The target is an anti-sigma factor antagonist from Pseudomonadota: MDIQLRDANGATIVAVAGKLDALTAADYEKAMKALFADGKTRCVVDFSELTYISSAGLRVLLAAAKQNKAAGGRTVFAGVKGNVLSVIEMTGFTSILSLHDTVDAALGAM

The starting binder was a nanobody: DVQLVESGGGLVQPGGSLRLSCAASESILKTNAMAWYRQGPGEQRELVAVILTSGLTIYADSVKGRFTISRDNAKNMVYLLMSNLRPEDTAVYYCNRLRRRPWGQGTQVTVSS

Predicted starting complex, target first:
């Protein structure tokens, strides 16, 4: 799992590549908590290079988004496709997560 | 309190390289994510790179492919290898835990012809 950061329009784009599963879930959670502590609370999580998500990965994804929202921040998601989208659809979380086709669309919703 | 001492900065020409070092006063690297930050003239301090306790690295897009964060847990050292330096990399560079206390003095990097 690889994570890259960039700033755009007062938001932080968090590009996640590879797999978000039981082996990497803790790393994702620690990374997001580190960003929130650094004041990066307007987040676009770019999953365009994410190829797989497990139930463990989904749980930490939701927990981090909820934690950010409770602290007054906002997390939106971009580029969710393929198996990752299917998993989110099957779990019924498409209505809970703010999903956008592209990073530009997600930035517009901020 | 843990003390963090940055070193290795200096004046370099564009395209040059530097290796920054961060010495921690205590054995903290196995239990703390470590980061490099930088602050340019009149700018806010920005996050440049993070190394998690697992060894996973995170980079700002502006330095991707040019900078490498690493650590040596036995020596309590964190490093930032900077290559292909540009004038916009001119800043005071700080090493820190992601909880931001305490801050060191930083090390100045100046990229100028």
């Amino acid at each position: 799992m690889d994570i890259q950061l960039r700033d755009a329009n007062g938001a932080t784009i968090v590009a996640v590549a590879g797999k978000l599963d039981a082996l990497t879930a803790a790393d994702y959670e620690k990374a997001m908590k580190a960003l929130f502590a650094d004041g990066k609370t307007r987040c676009v999580v770019d999953f365009s290079e994410l190829t797989y998500i497990s139930s463990a990965g989904l749980r930490v994804l939701l927990a981090a988004a909820k934690q950010n929202k409770a602290a007054g921040g906002r997390t939106v998601f971009a580029g969710v496709k393929g198996n990752v989208l299917s998993v989110i659809e099957m779990t019924g979380f498409t209505s809970i997560l703010s999903l956008h086709d592209t990073v530009d669309a997600a930035l517009g919703a901020m | 309190d843990v003390q963090l001492v940055e070193s290795g900065g200096g004046l370099v020409q564009p395209g040059g390289s530097l290796r920054l070092s961060c010495a921690a006063s205590e054995s903290i690297l196995k239990t703390n994510a470590m980061a490099w930050y930088r602050q340019g003239p009149g700018e806010q301090r920005e996050l440049v790179a993070v190394i998690l306790t697992s060894g996973l690295t995170i980079y700002a897009d502006s330095v991707k492919g040019r900078f490498t964060i690493s650590r040596d847990n036995a020596k309590n050292m964190v490093y930032l290898l900077m290559s292909n330096l540009r004038p916009e990399d001119t800043a005071v560079y700080y090493c820190n835990r992601l909880r931001r206390r305490p801050w060191g003095q930083g090390t100045q990097v100046t990229v100028s012809s």

The site combined a target strand near the N terminus with a helix that includes D27 through D38. Binder Y59 and D61 made backbone hydrogen bonds to target L5, while binder I58 lay between strand and helix. Other CDR2 residues, framework Y37 and CDR3 L98 lined the helix.

All structures and outcomes here were computed, so better and worse refer to predictions rather than measured affinities. Numbering is sequential along each chain, with no antibody scheme. Every mutation is in the binder, and the reference is the best design so far.

## Step 1: L52R

Binder L52, in CDR2, rested against target A31. Computed binding for L52R was far weaker, and the variant could not be placed reliably on the target. A long, charged side chain probably fits poorly over this small apolar patch.

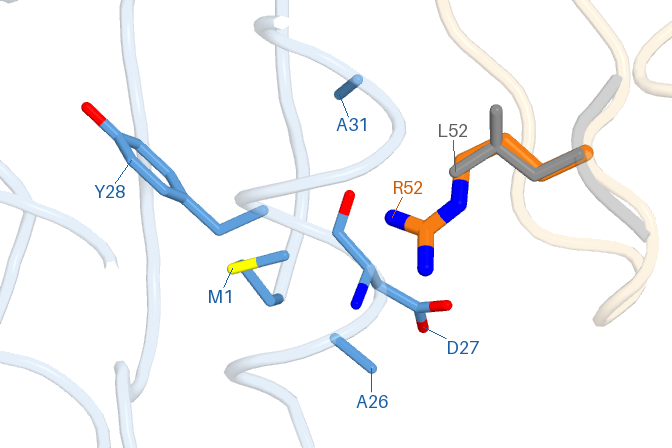
L52R is overlaid on the reference pose, with the old side chain gray, the new one orange, and target residues including D27, Y28 and A31 blue. Each close-up shows one of several predicted models, with close polar atoms joined by dashes; the discussion ignores those that don't recur across predictions.

## Step 2: L98F

In CDR3, L98 touched target A34. When L98F was introduced, predicted binding fell sharply, leaving no trustworthy pose. Phenylalanine is also hydrophobic, so the likely difficulty was fitting a rigid ring against the helix.

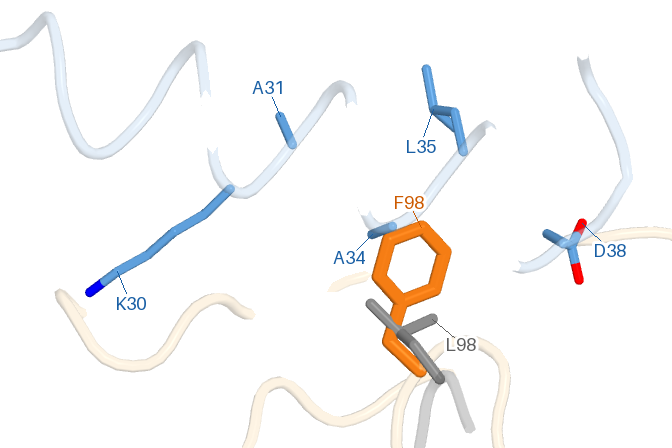
L98F is laid onto the reference pose near target A31, A34 and D38.

## Step 3: A33V/L98I

Binder A33, in CDR1, had no consistent partner, while L98 lay on target A34. A33V/L98I came out ahead in the prediction and became the reference.

Binder I98 now reached target A34, A37 and D38, and V33 just grazed target A34. The wider packing suggests that isoleucine's branching suits this helix face, although neither mutation was tested alone.

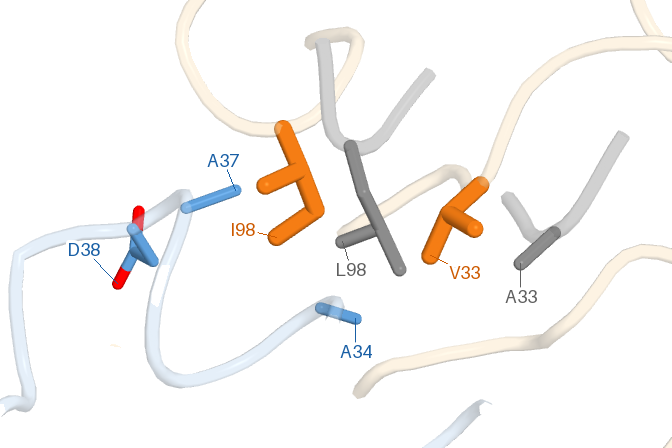
A33V/L98I is shown with target A34, A37 and D38.

## Step 4: L52P/S54N

In CDR2, L52 lay against target K30 and A31, and S54 hydrogen-bonded to target D27. The binder bearing L52P/S54N was predicted to engage far less tightly than the reference. Its placement was uncertain; proline may have distorted the loop, or asparagine may have missed serine's hydrogen bond.

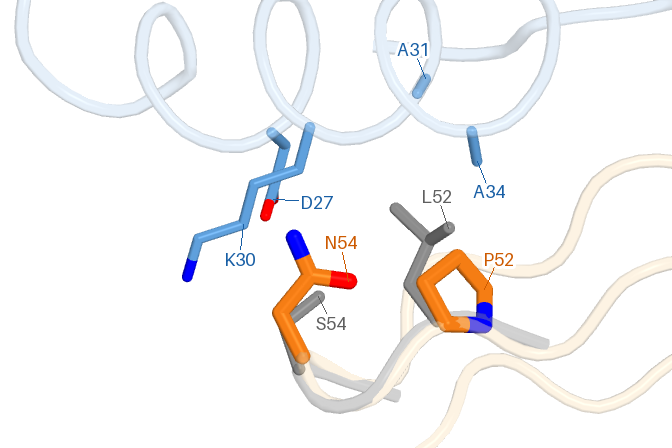
L52P/S54N is overlaid on the reference pose beside target D27, K30 and A31.

## Step 5: S54L/I98N

Binder S54 supplied the hydrogen bond to target D27, and binder I98 covered target A34, A37 and D38. For S54L/I98N, the calculation gave much weaker binding and no dependable complex. Losing the hydroxyl or putting a polar amide against the alanines could each have been responsible.

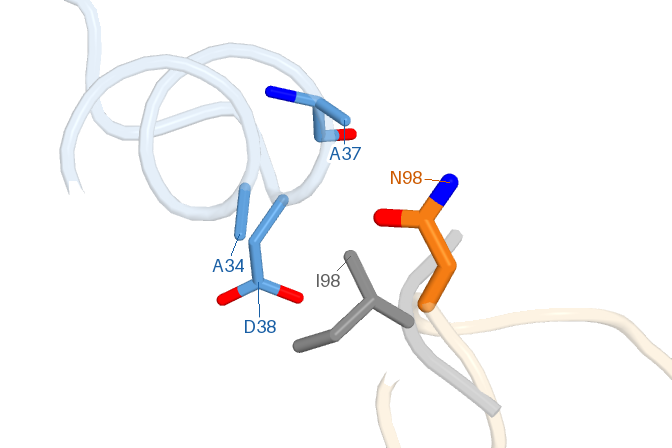
I98N is laid onto the reference pose with target A34, A37 and D38.

## Step 6: I98G/R101D

Both positions are in CDR3, where I98 sat on the target helix and R101 made no lasting contact. With I98G/R101D introduced, modelled binding was greatly weakened and no clear pose emerged. Glycine removes the packing side chain, and aspartate makes a loop near target D38 more negative; either might have hurt.

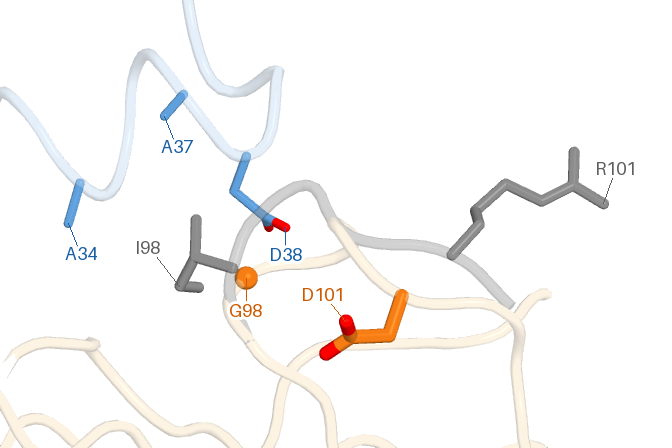
I98G/R101D is overlaid on the reference pose near target A34, A37 and D38.

## Step 7: S54V/R99E

Binder S54 bonded to target D27, while R99 in CDR3 leaned on target A37. S54V/R99E was predicted to fall far behind the reference, and its orientation was unresolved. Valine cannot replace serine's hydrogen bond, and glutamate might repel target D38, but the effects could not be separated.

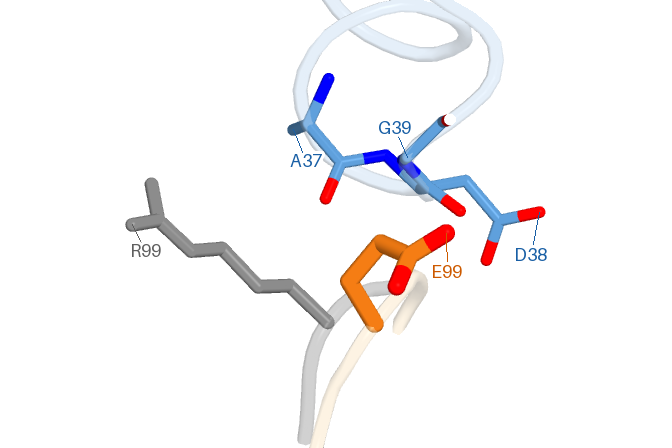
R99E is laid onto the reference pose beside target A37, D38 and G39.

## Step 8: I98Y

Binder I98 fitted against target A34, A37 and D38. With I98Y, the binder was expected to hold the target far less tightly, and no reliable pose was found. Taken with L98F, this suggested that the spot has too little room for an aromatic ring.

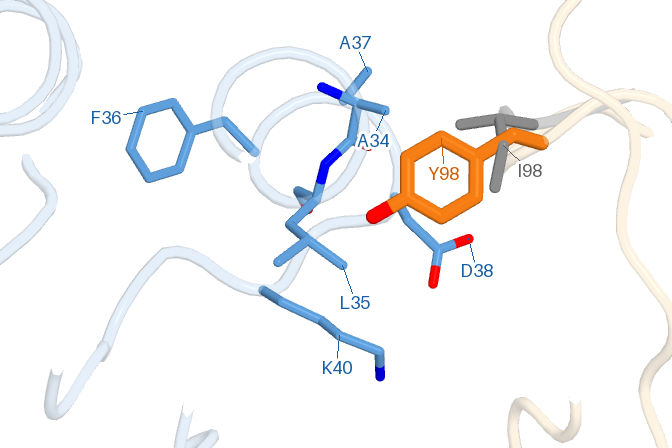
I98Y is overlaid on the reference pose among target A34, A37, D38 and K40.

## Step 9: L56Y/R99L

In CDR2, L56 touched target D27, and in CDR3, R99 touched target A37. Computed binding for L56Y/R99L was much weaker, without a convincing complex to inspect. Losing the positive charge near target D38 is one possible cause, and a poorly accommodated tyrosine is another.

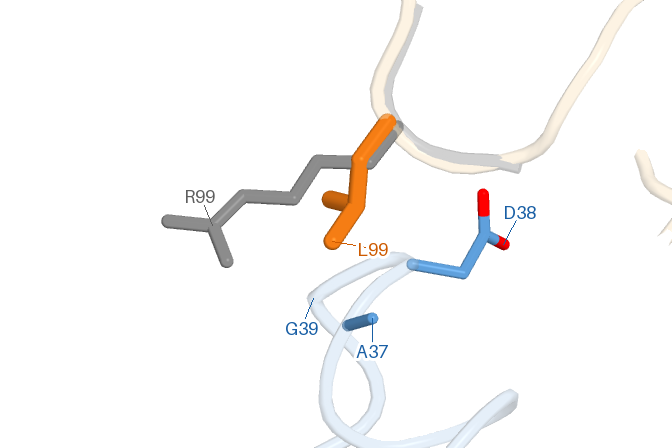
R99L is laid onto the reference pose with target A37, D38 and G39.

## Step 10: L29I/L56F

Binder L29, in CDR1, had no regular target contact, and binder L56 reached only target D27. When L29I/L56F was introduced, predicted binding improved greatly, and both mutations were carried forward.

Binder I29 stayed out of the interface, whereas F56 kept target D27 and added M1 and I3. The ring plausibly covered hydrophobic surface between the helix and the N terminus that leucine could not reach, though this step alone could not apportion the gain.

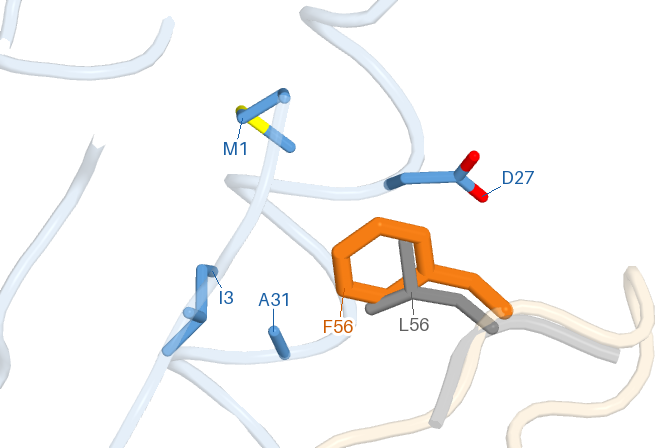
L56F is shown with target M1, I3, D27 and A31.

## Step 11: I98Y/R99Y

Binder I98 still met target A34, A37 and D38, with neighboring R99 also on A37. I98Y/R99Y came out far behind the new reference in the prediction and could not be positioned with any certainty. Crowding at 98 probably recurred, which leaves the contribution of R99Y unknown.

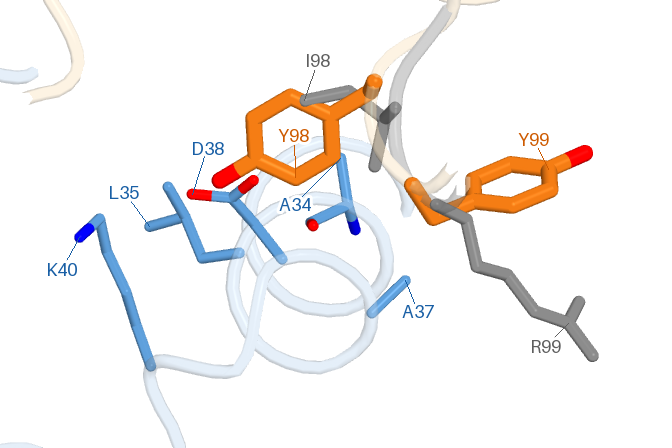
I98Y/R99Y is overlaid on the reference pose near target A34, A37 and D38.

## Step 12: F56L

Binder F56 spanned target M1, I3 and D27, and F56L restored the original leucine while keeping I29. This binder was predicted to engage much less tightly than the reference.

Leucine again touched only target D27. The reversion isolated position 56 and supported phenylalanine's extra packing as the main source of the gain in step 10, so F56 stayed.

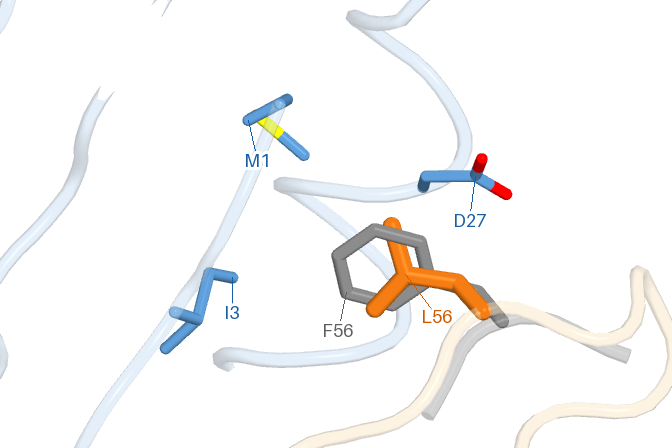
F56L is shown beside target M1, I3 and D27.

## Step 13: R99M

Binder R99 lay against target A37. For R99M alone, computed binding was far weaker, and the pose became unreliable. Methionine keeps a long, flexible chain, so arginine's charged, hydrogen-bonding tip probably mattered near target D38. That would also fit the variants carrying glutamate, leucine or tyrosine here.

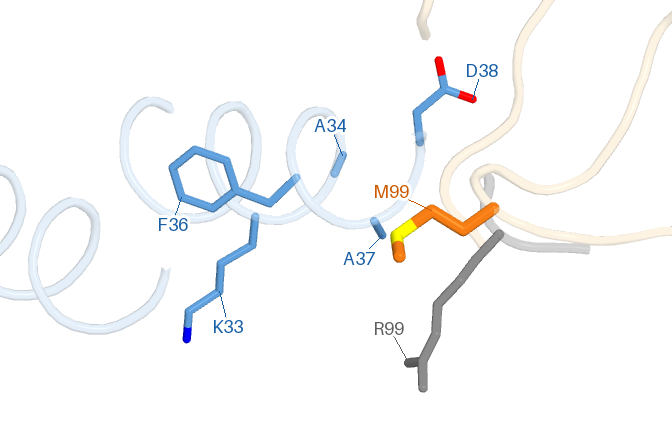
R99M is laid onto the reference pose near target A34, A37 and D38.

## Step 14: T53D

In CDR2, T53 had no persistent contact with the target. Introducing T53D improved predicted binding, and this design became the reference.

Binder D53 formed a salt bridge with target K30, the likeliest source of the gain. Contacts also shifted farther along the helix: binder L47 picked up target D38, and binder R99 left target A37 to lie against D38 and hydrogen-bond to its backbone.

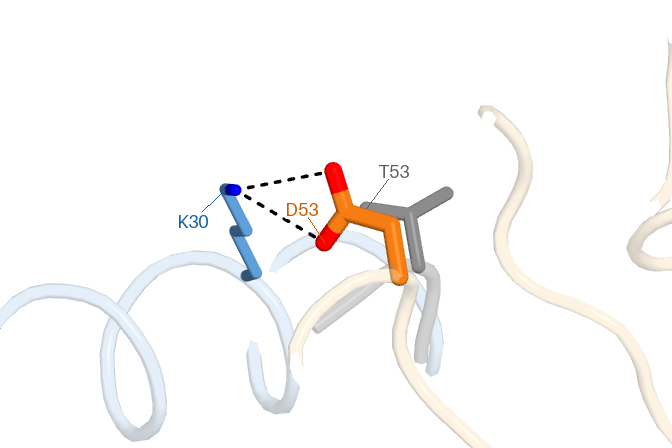
T53D is shown with target K30.

## Step 15: Y59W

In CDR2, Y59 made a main-chain hydrogen bond with target L5. Y59W was predicted to be about level with the reference and was not kept.

Tryptophan preserved that bond, which probably explains the tolerance, since backbone pairing depends little on the side chain. Binder D61 lost its contact with target R6, and binder K64 its salt bridge to target D2, at no evident net cost.

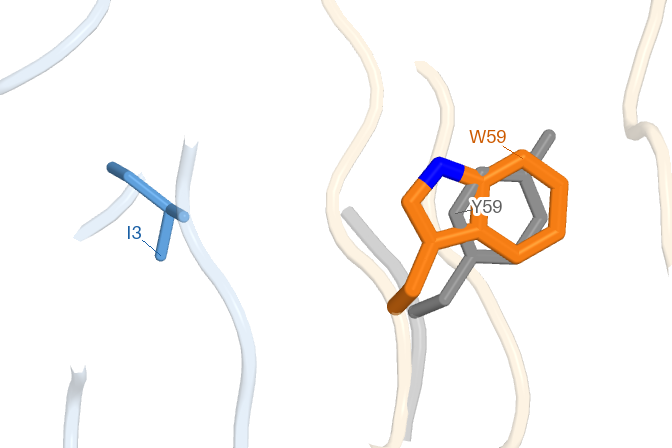
Y59W is shown beside target I3.

## Step 16: S54K

Binder S54 retained its hydrogen bond to target D27. The binder bearing S54K was modelled as engaging less tightly, so serine stayed. K54 found no stable partner, despite the opposite charge nearby. Lysine was presumably too long and mobile to replace a short, well-placed hydroxyl.

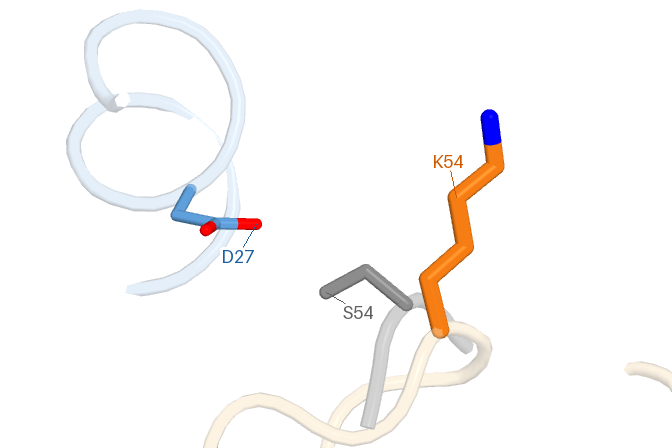
S54K is shown with target D27.

## The resulting design

The best design came from step 14. It carried L29I/A33V/T53D/L56F/L98I and was predicted to bind far better than the start, with a confidently modelled interface.

Its sequence was: DVQLVESGGGLVQPGGSLRLSCAASESIIKTNVMAWYRQGPGEQRELVAVILDSGFTIYADSVKGRFTISRDNAKNMVYLLMSNLRPEDTAVYYCNRIRRRPWGQGTQVTVSS

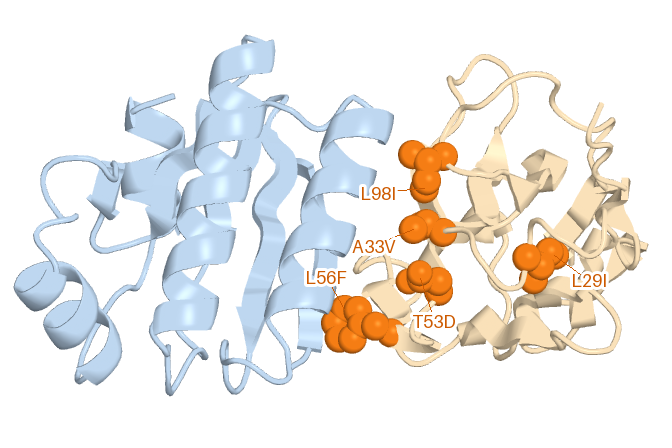
The whole complex is shown with the target pale blue, the binder pale orange, and the side chains of L29I/A33V/T53D/L56F/L98I as orange spheres.

## What this target wants

The predictions favor a binder that holds strand and helix together. Binder positions 59 and 61 pair with target L5 through the backbone, and 59 accepted either tyrosine or tryptophan. Alongside them, hydrophobic I58 covers target I3, L5 and A31, and phenylalanine at 56 extends the packing to target M1 and I3.

At one end of the helix, they favor leucine at binder 52, aspartate at 53 opposite target K30, and serine at 54 opposite target D27. At the other, they favor a branched aliphatic residue at binder 98 over target A34 and A37, and arginine at 99, which ended in a salt bridge with target D38. Framework Y37 and L47 also met D38 but, like I58, were never varied. Binder I29 and V33 had no separately demonstrated benefit.

The predictions argue against aromatic rings at 98, arginine at 52, lysine at 54, a return to leucine at 56, and giving up R99. Proline at 52, other replacements of S54, and glycine or asparagine at 98 also look unfavorable, though they were seen only in paired mutations.